Nanobody variants against ribosomal protein bL17

The site on the target, large ribosomal subunit protein bL17 from Chloroflexota, poses a mixed chemical problem. Its largely helical surface sets alanines and a phenylalanine among acidic and basic side chains, so a binder must cover nonpolar patches while leaving nearby charges either paired or in water. All structures and binding effects here are computed predictions, and experiments might show something different.

Target sequence: MRHRREGYKLGRDKEQREALYRGLMISLIEHRKIKTTITKCKAIQPYIESLITLGRIDNPHNRRMALSRLASKDAMRALFAFAPEQFKDRSSGYTRITKLGPRIGDGAEMAIIELL

Starting nanobody (VHH): EVQLVESGGGVVQPGGSLRLSCAASGFRFSVYRMYWYRQAAGIERELIASISILGTANYVDSVKGRFTISRDNSENTMYLQMNSLRAEDTGLYYCAKAIDLRLSGHYSPPLGDLVWGQGTLVTVSS

Modelled complex:
Amino acid sequence: MRHRREGYKLGRDKEQREALYRGLMISLIEHRKIKTTITKCKAIQPYIESLITLGRIDNPHNRRMALSRLASKDAMRALFAFAPEQFKDRSSGYTRITKLGPRIGDGAEMAIIELL
Amino acid sequence: EVQLVESGGGVVQPGGSLRLSCAASGFRFSVYRMYWYRQAAGIERELIASISILGTANYVDSVKGRFTISRDNSENTMYLQMNSLRAEDTGLYYCAKAIDLRLSGHYSPPLGDLVWGQGTLVTVSS
């Protein structure tokens, strides 16, 4: 359930975070491997794994659910184009996070998340 | 059988243009990132451009602004438009794809994880 808290500042921040995560998931579907902070990798991991579970079985219901979550027809179509073949022999563990250590500048802990 | 067939190479003067094509068959073209590599004499193949399954292009600095990669999924064909050619662009140009679907979105896979075409020769000379 989408929760919008009253309070101009709080609601906007949550929507921005959701858009960021959606963009990261689209990028991960597109590139199969992305580099970002460990916090962002861990945050999106359960959501991208859920998307892959949907993508393993191509039917109209699963397409509608994936489209709703991705808000991108192209990303949804890409997911259903590769996931049934790529993940046919897996039931879980579709992604891997590999720590890269702190980046120069702000010291943020970086990682790679990739589709297996 | 996977096949990648490059065409469009030739001899051109500095500042000239060429358009390379890569005709693909034997696999699901639309779900693979596609790559252009080039190989100058005595040098290992180097990545010059790639295009994602969603059409997002990436280039090495030496070709940015001069080369344009594109794909036509309905024709199973990738293209490289090369403008403002220089002598250092001389070499064999290869199209490539990852050997399997798991690696198909990666920016720069190890060379041993790629499937290659035969290459098309580009010569830039006065």

Numbering runs sequentially along each chain, not by an antibody scheme. At the start, the binder's CDR1 loop meets target His31, Arg32, Ala81, Phe82 and Glu85. CDR2 gathers around target Glu30, while CDR3 reaches target residues including Arg32, Lys33, Gln86 and Leu116. Each round makes substitutions in the baseline, the best binder so far, and is compared with it.

Round 1. Leu54→Phe with Gly105→Ser outperforms the starting design in silico. In CDR2, Leu54 rests against target Glu30 and Asp74; phenylalanine keeps both and extends to target Ala75 and Ala78, whose small side chains plausibly leave room for a ring. In CDR3, Gly105 only grazes the target, whereas serine meets target Lys33. Binder His106 and Tyr107 gain contacts, though binder Val31 loses its backbone hydrogen bond to target Arg32. This round cannot separate the substitutions, and both enter the baseline.

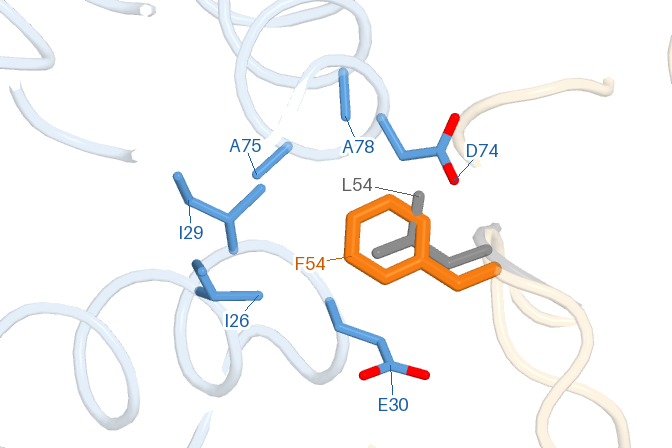
Leu54→Phe, with the old side chain gray, the new one orange, and target residues including Glu30, Asp74, Ala75 and Ala78 blue. These views use one predicted model apiece and draw its polar contacts as dashes; the text goes by what most predictions agree on, which may be fewer bonds.

Round 2. Thr56→Tyr with Leu101→Ala is predicted to be strongly deleterious. In the baseline, Thr56 of CDR2 hydrogen-bonds to target Glu30, and Leu101 of CDR3 lies against target Arg32 and Gln86, its backbone bonding to that arginine. The variant cannot be placed reliably on the target. A bulky ring may disturb the first site, or alanine may leave a gap at the second. Neither is kept.

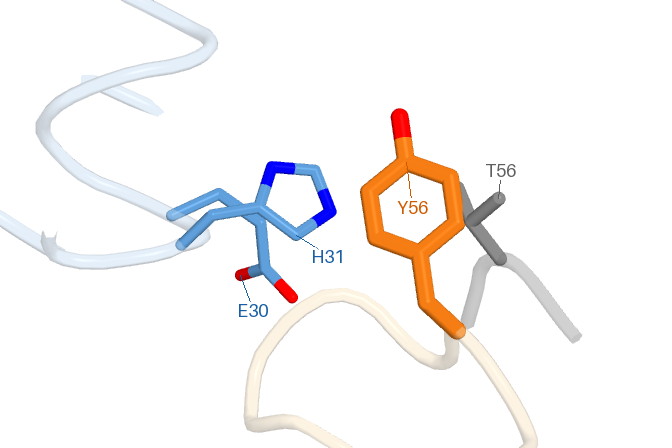
Thr56→Tyr beside target Glu30 and His31.

Round 3. With Arg33→Lys and Phe54→Gln, predicted affinity falls sharply. Arg33 of CDR1 normally hydrogen-bonds to target His31, and Phe54 covers the target's Ala75 and Ala78. No trustworthy binding geometry emerges, so the explanation is tentative: lysine keeps the charge but lacks arginine's reach and planar donor group, while glutamine offers less nonpolar surface than a ring. The baseline stands.

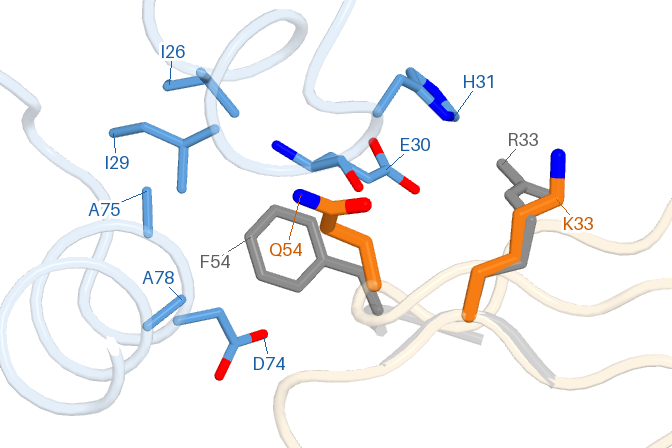
Arg33→Lys and Phe54→Gln, overlaid on the baseline pose near target Glu30, His31, Asp74, Ala75 and Ala78.

Round 4. The variant carrying Thr56→Arg and Leu101→Tyr is inferior by the score. Arg56 replaces threonine's hydrogen bond to target Glu30 with a salt bridge. Tyr101 still touches target Arg32 and Gln86 but lacks leucine's backbone hydrogen bond, and binder Ser105 and Tyr107 come away from target Lys33. Binder Val31 regains its bond to target Arg32, and Phe54 reaches target Ile26. The CDR3 losses may outweigh these gains, and the pair is dropped.

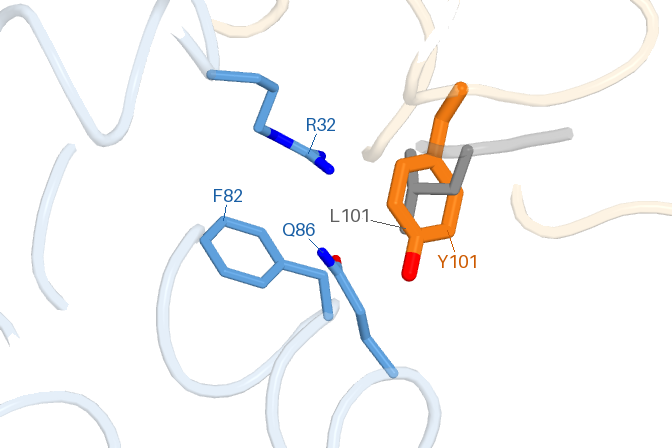
Leu101→Tyr among target Arg32, Phe82 and Gln86.

Round 5. Arg28→Phe with Leu101→Arg underperforms in silico by a wide margin. Arg28 of CDR1 donates a hydrogen bond to the backbone of target Ala81, which a phenylalanine side chain cannot do. Arginine at 101 would put a positive charge where leucine sits against target Arg32. Either could be costly, but the modelled complex is too uncertain to tell. The baseline is unchanged.

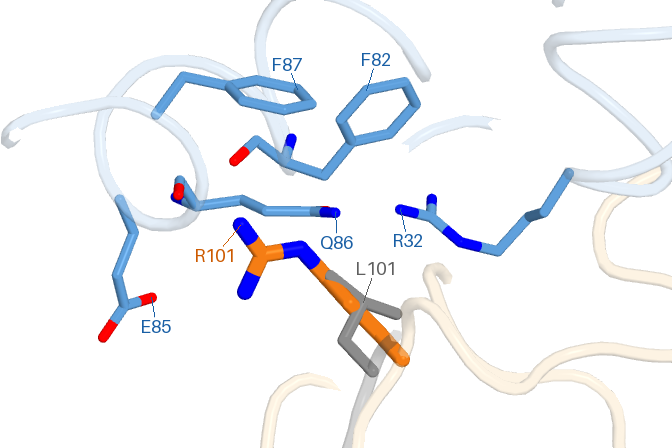
Leu101→Arg, overlaid on the baseline pose near target Arg32, Phe82, Glu85 and Gln86.

Round 6. Arg28→Lys alone is predicted to be beneficial. In the baseline, arginine's contact is the hydrogen bond to the backbone of target Ala81. Lysine preserves it and also settles against that alanine, suggesting that a shorter, unbranched donor fits this helix more closely. Binder His106 loses contact with target His31, apparently at a tolerable cost. Lys28 is carried forward.

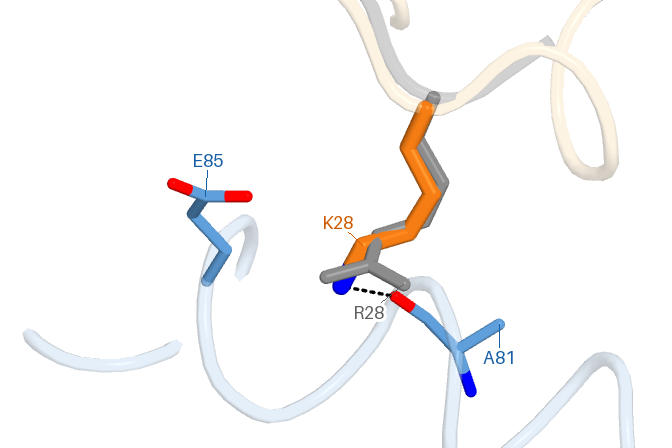
Arg28→Lys beside target Ala81 and Glu85.

Round 7. With Arg102→Ser and Gly112→Asp, both in CDR3, the nanobody is predicted to bind far more weakly. Arg102 leans on target Leu116, whereas Gly112 has no consistent partner on the target. Serine may be too short to reach the leucine, and aspartate could alter the loop through its charge or reduced flexibility. The variant has no dependable pose to distinguish these ideas, and it is set aside.

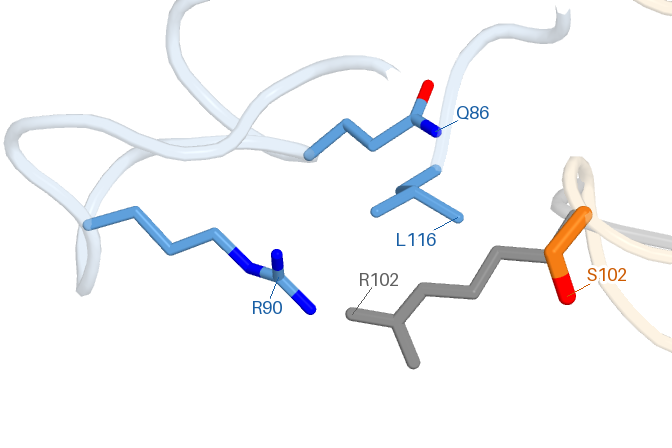
Arg102→Ser, overlaid on the baseline pose near target Gln86, Arg90 and Leu116.

Round 8. Combining Val31→Arg and Arg33→Tyr in CDR1 is greatly inferior by the score. Binder Val31 occupies a nonpolar patch at target Ala81 and Phe82, probably an awkward place for a long, charged side chain. Tyrosine may also fail to reproduce the hydrogen bond from binder Arg33 to target His31. The new contacts cannot be assigned with confidence, and neither substitution is retained.

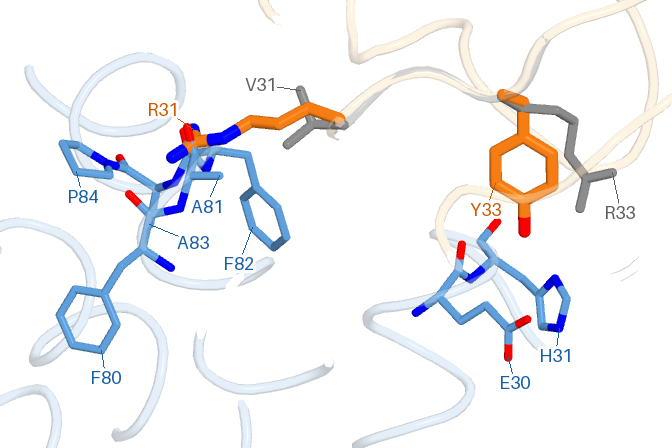
Val31→Arg and Arg33→Tyr, overlaid on the baseline pose near target Glu30, His31, Ala81 and Phe82.

Round 9. Thr56→Arg alone is predicted to be roughly neutral. The hydrogen bond to target Glu30 again becomes a salt bridge, and binder His106 regains target His31, but Phe54 slips off target Ala78. A surface ion pair may barely repay the cost of shedding water and ordering a long side chain. This points toward Tyr101 as the liability in round 4, although the background differs. The baseline keeps Thr56.

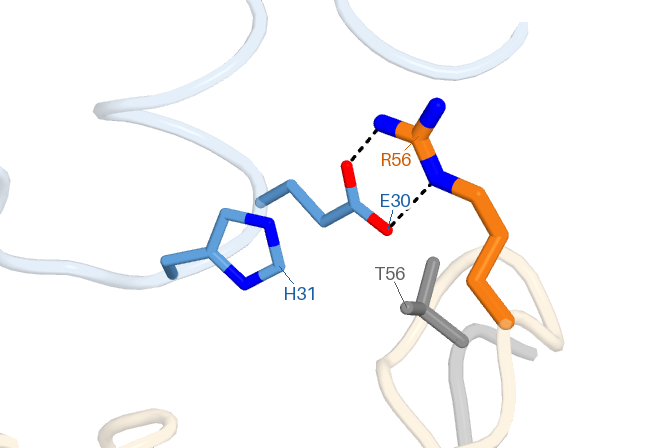
Thr56→Arg beside target Glu30 and His31.

Round 10. Under Ile53→Arg and Arg102→Tyr, predicted affinity falls steeply. Ile53 of CDR2 sits against target Glu30, and Arg102 against target Leu116. Arginine near a glutamate and a ring near a leucine both look chemically reasonable, yet no convincing complex results. The contacts do not explain the loss, and the baseline holds.

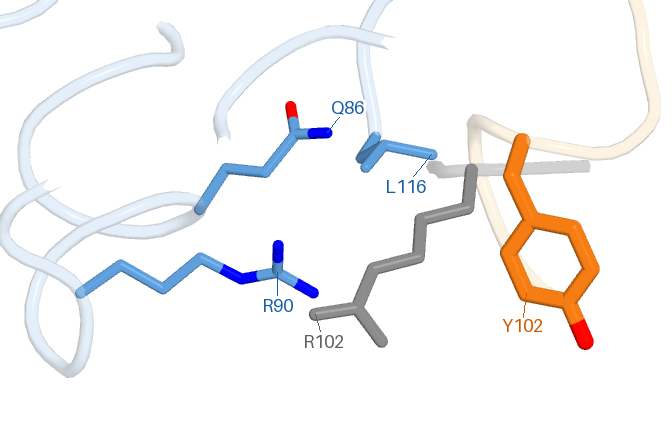
Arg102→Tyr, overlaid on the baseline pose near target Gln86, Arg90 and Leu116.

Round 11. Phe54→Arg with Arg102→Ser is predicted to be severely deleterious. Arginine at 54 could in principle pair with target Glu30 or Asp74, but it removes the ring covering target Ala75 and Ala78. Serine again shortens the side chain that reaches target Leu116. With the binding mode unresolved, lost packing is only a plausible cause. Both substitutions are discarded.

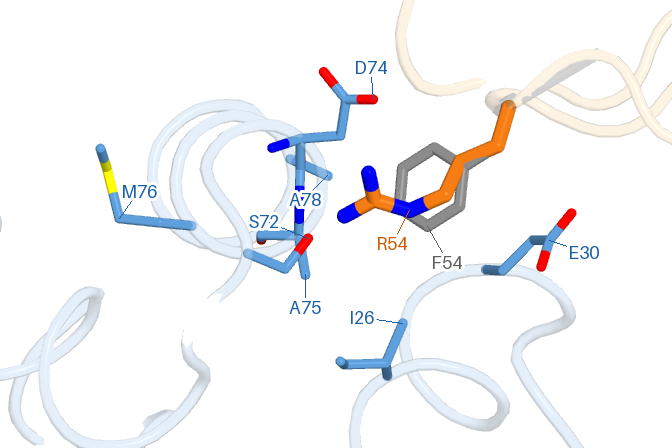
Phe54→Arg, overlaid on the baseline pose near target Glu30, Asp74, Ala75 and Ala78.

Round 12. With Thr56→Arg and Ser105→Gly, the nanobody is predicted to bind more tightly. Arg56 trades threonine's hydrogen bond for the salt bridge to target Glu30. Glycine gives up serine's packing against target Arg32 and Lys33 and merely brushes the surface, but binder Ser104 and the backbone of binder Val31 now hydrogen-bond to target Arg32, and Leu101 reaches target Glu85. Since Arg56 alone is neutral in round 9, restoring glycine makes the difference in this background, perhaps by letting neighbouring residues settle closer. Both join the baseline.

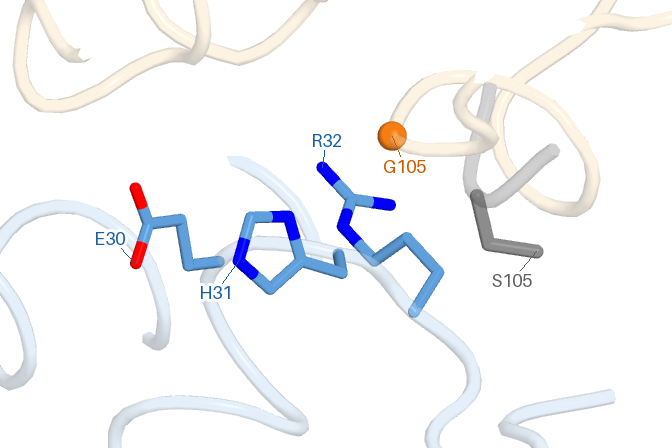
Ser105→Gly near target Glu30, His31 and Arg32, with the earlier binder overlaid on the variant's pose.

Round 13. Ser30→Phe with Ser52→Arg heavily underperforms in silico. Binder Ser30 in CDR1 has no stable contact, and phenylalanine there finds target Ala81. Ser52 in CDR2 hydrogen-bonds to target Glu30; arginine touches target Glu30 and His31 without that bond, and the Arg56 salt bridge disappears, although the Phe54 backbone gains a bond to the glutamate. Binder Val31 shifts from target Phe82 to Ala78, and Leu101 leaves target Gln86. Crowding around the glutamate is a reasonable inference, but neither substitution is isolated, and neither is kept.

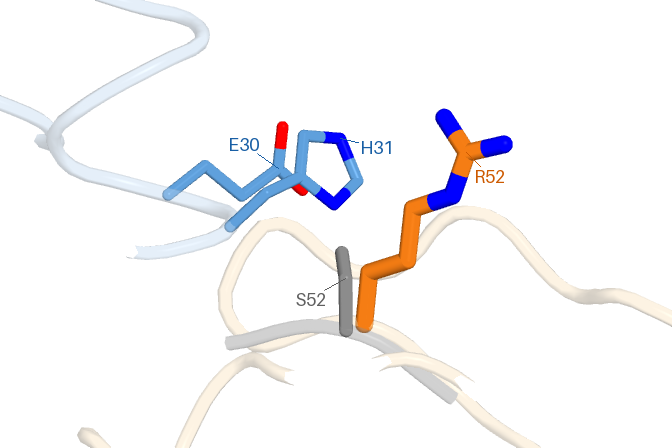
Ser52→Arg beside target Glu30 and His31.

Round 14. Arg102→Leu with His106→Trp is far inferior by the score. These CDR3 positions contact target Leu116 and Lys33, respectively, in the baseline, while the variant's placement is unreliable. Leucine may lack arginine's reach, or tryptophan may be too large for the space histidine fills. The baseline remains as it is.

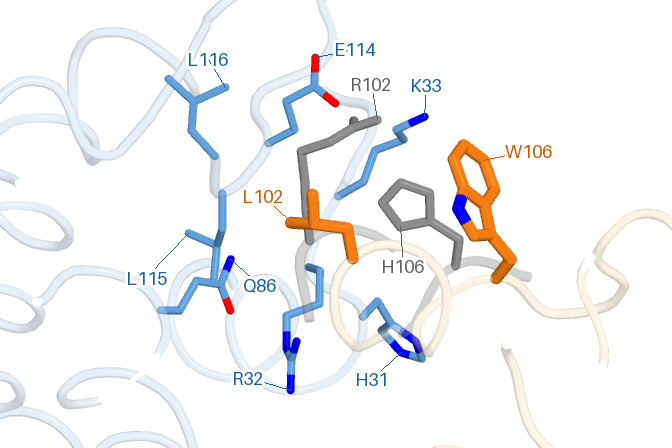
Arg102→Leu and His106→Trp among target residues including His31, Arg32, Lys33 and Leu116.

Round 15. With Arg33→Glu alone, predicted affinity falls a long way. Arginine's hydrogen bond to target His31 gives way to a glancing contact. The losses spread: binder Phe54 leaves target Ala78, Leu101 leaves target Glu85, and Ser104 loses its bond to target Arg32. Glutamate is shorter and may be repelled by nearby target Glu30, suggesting that arginine helps position the wider interface. Arg33 stays.

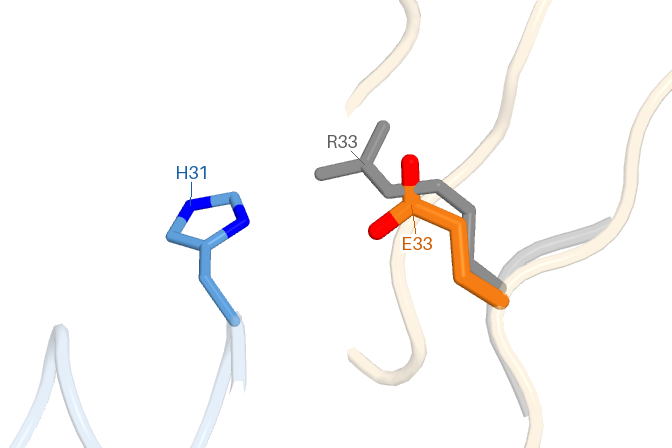
Arg33→Glu beside target His31.

The best design overall comes from round 12 and differs from the start by Arg28→Lys, Leu54→Phe and Thr56→Arg. It far outperforms the starting nanobody in silico, and its interface is modelled with confidence.

Final sequence: EVQLVESGGGVVQPGGSLRLSCAASGFKFSVYRMYWYRQAAGIERELIASISIFGRANYVDSVKGRFTISRDNSENTMYLQMNSLRAEDTGLYYCAKAIDLRLSGHYSPPLGDLVWGQGTLVTVSS

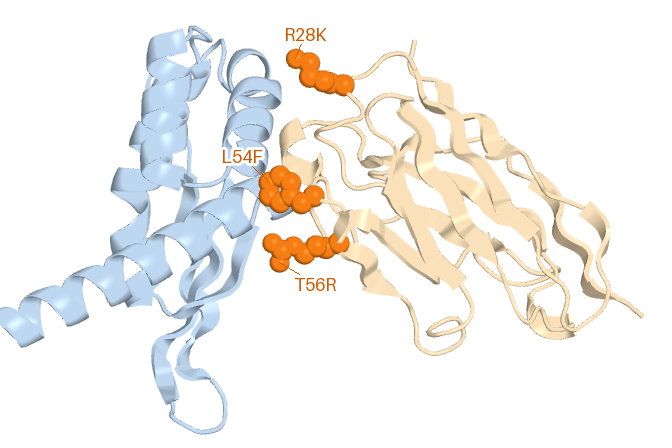
The whole final complex, with the target pale blue, the binder pale orange, and binder Lys28, Phe54 and Arg56 as orange spheres.

The predictions favor a binder that surrounds target Glu30, His31 and Arg32 with polar partners and covers the neighbouring alanines with nonpolar surface. In CDR1, single substitutions support lysine over arginine at 28 and arginine over glutamate at 33, while Val31 supplies compact packing. In CDR2, the favored arrangement is a small hydroxyl at 52, isoleucine at 53 and an aromatic ring at 54; arginine at 56 adds a salt bridge but no predicted benefit alone. In CDR3, it is leucine at 101, arginine at 102, serine at 104 and, alongside Arg56, glycine at 105, with His106 and Tyr107 meeting target Lys33 and His31.

The clearest thing to avoid is an acidic residue at binder position 33. The predictions also disfavor variants with arginine at 31, 52 or 53, polar replacements for Phe54, or the tested changes to Leu101 and Arg102, although that evidence comes from paired substitutions and cannot fix the blame on one residue.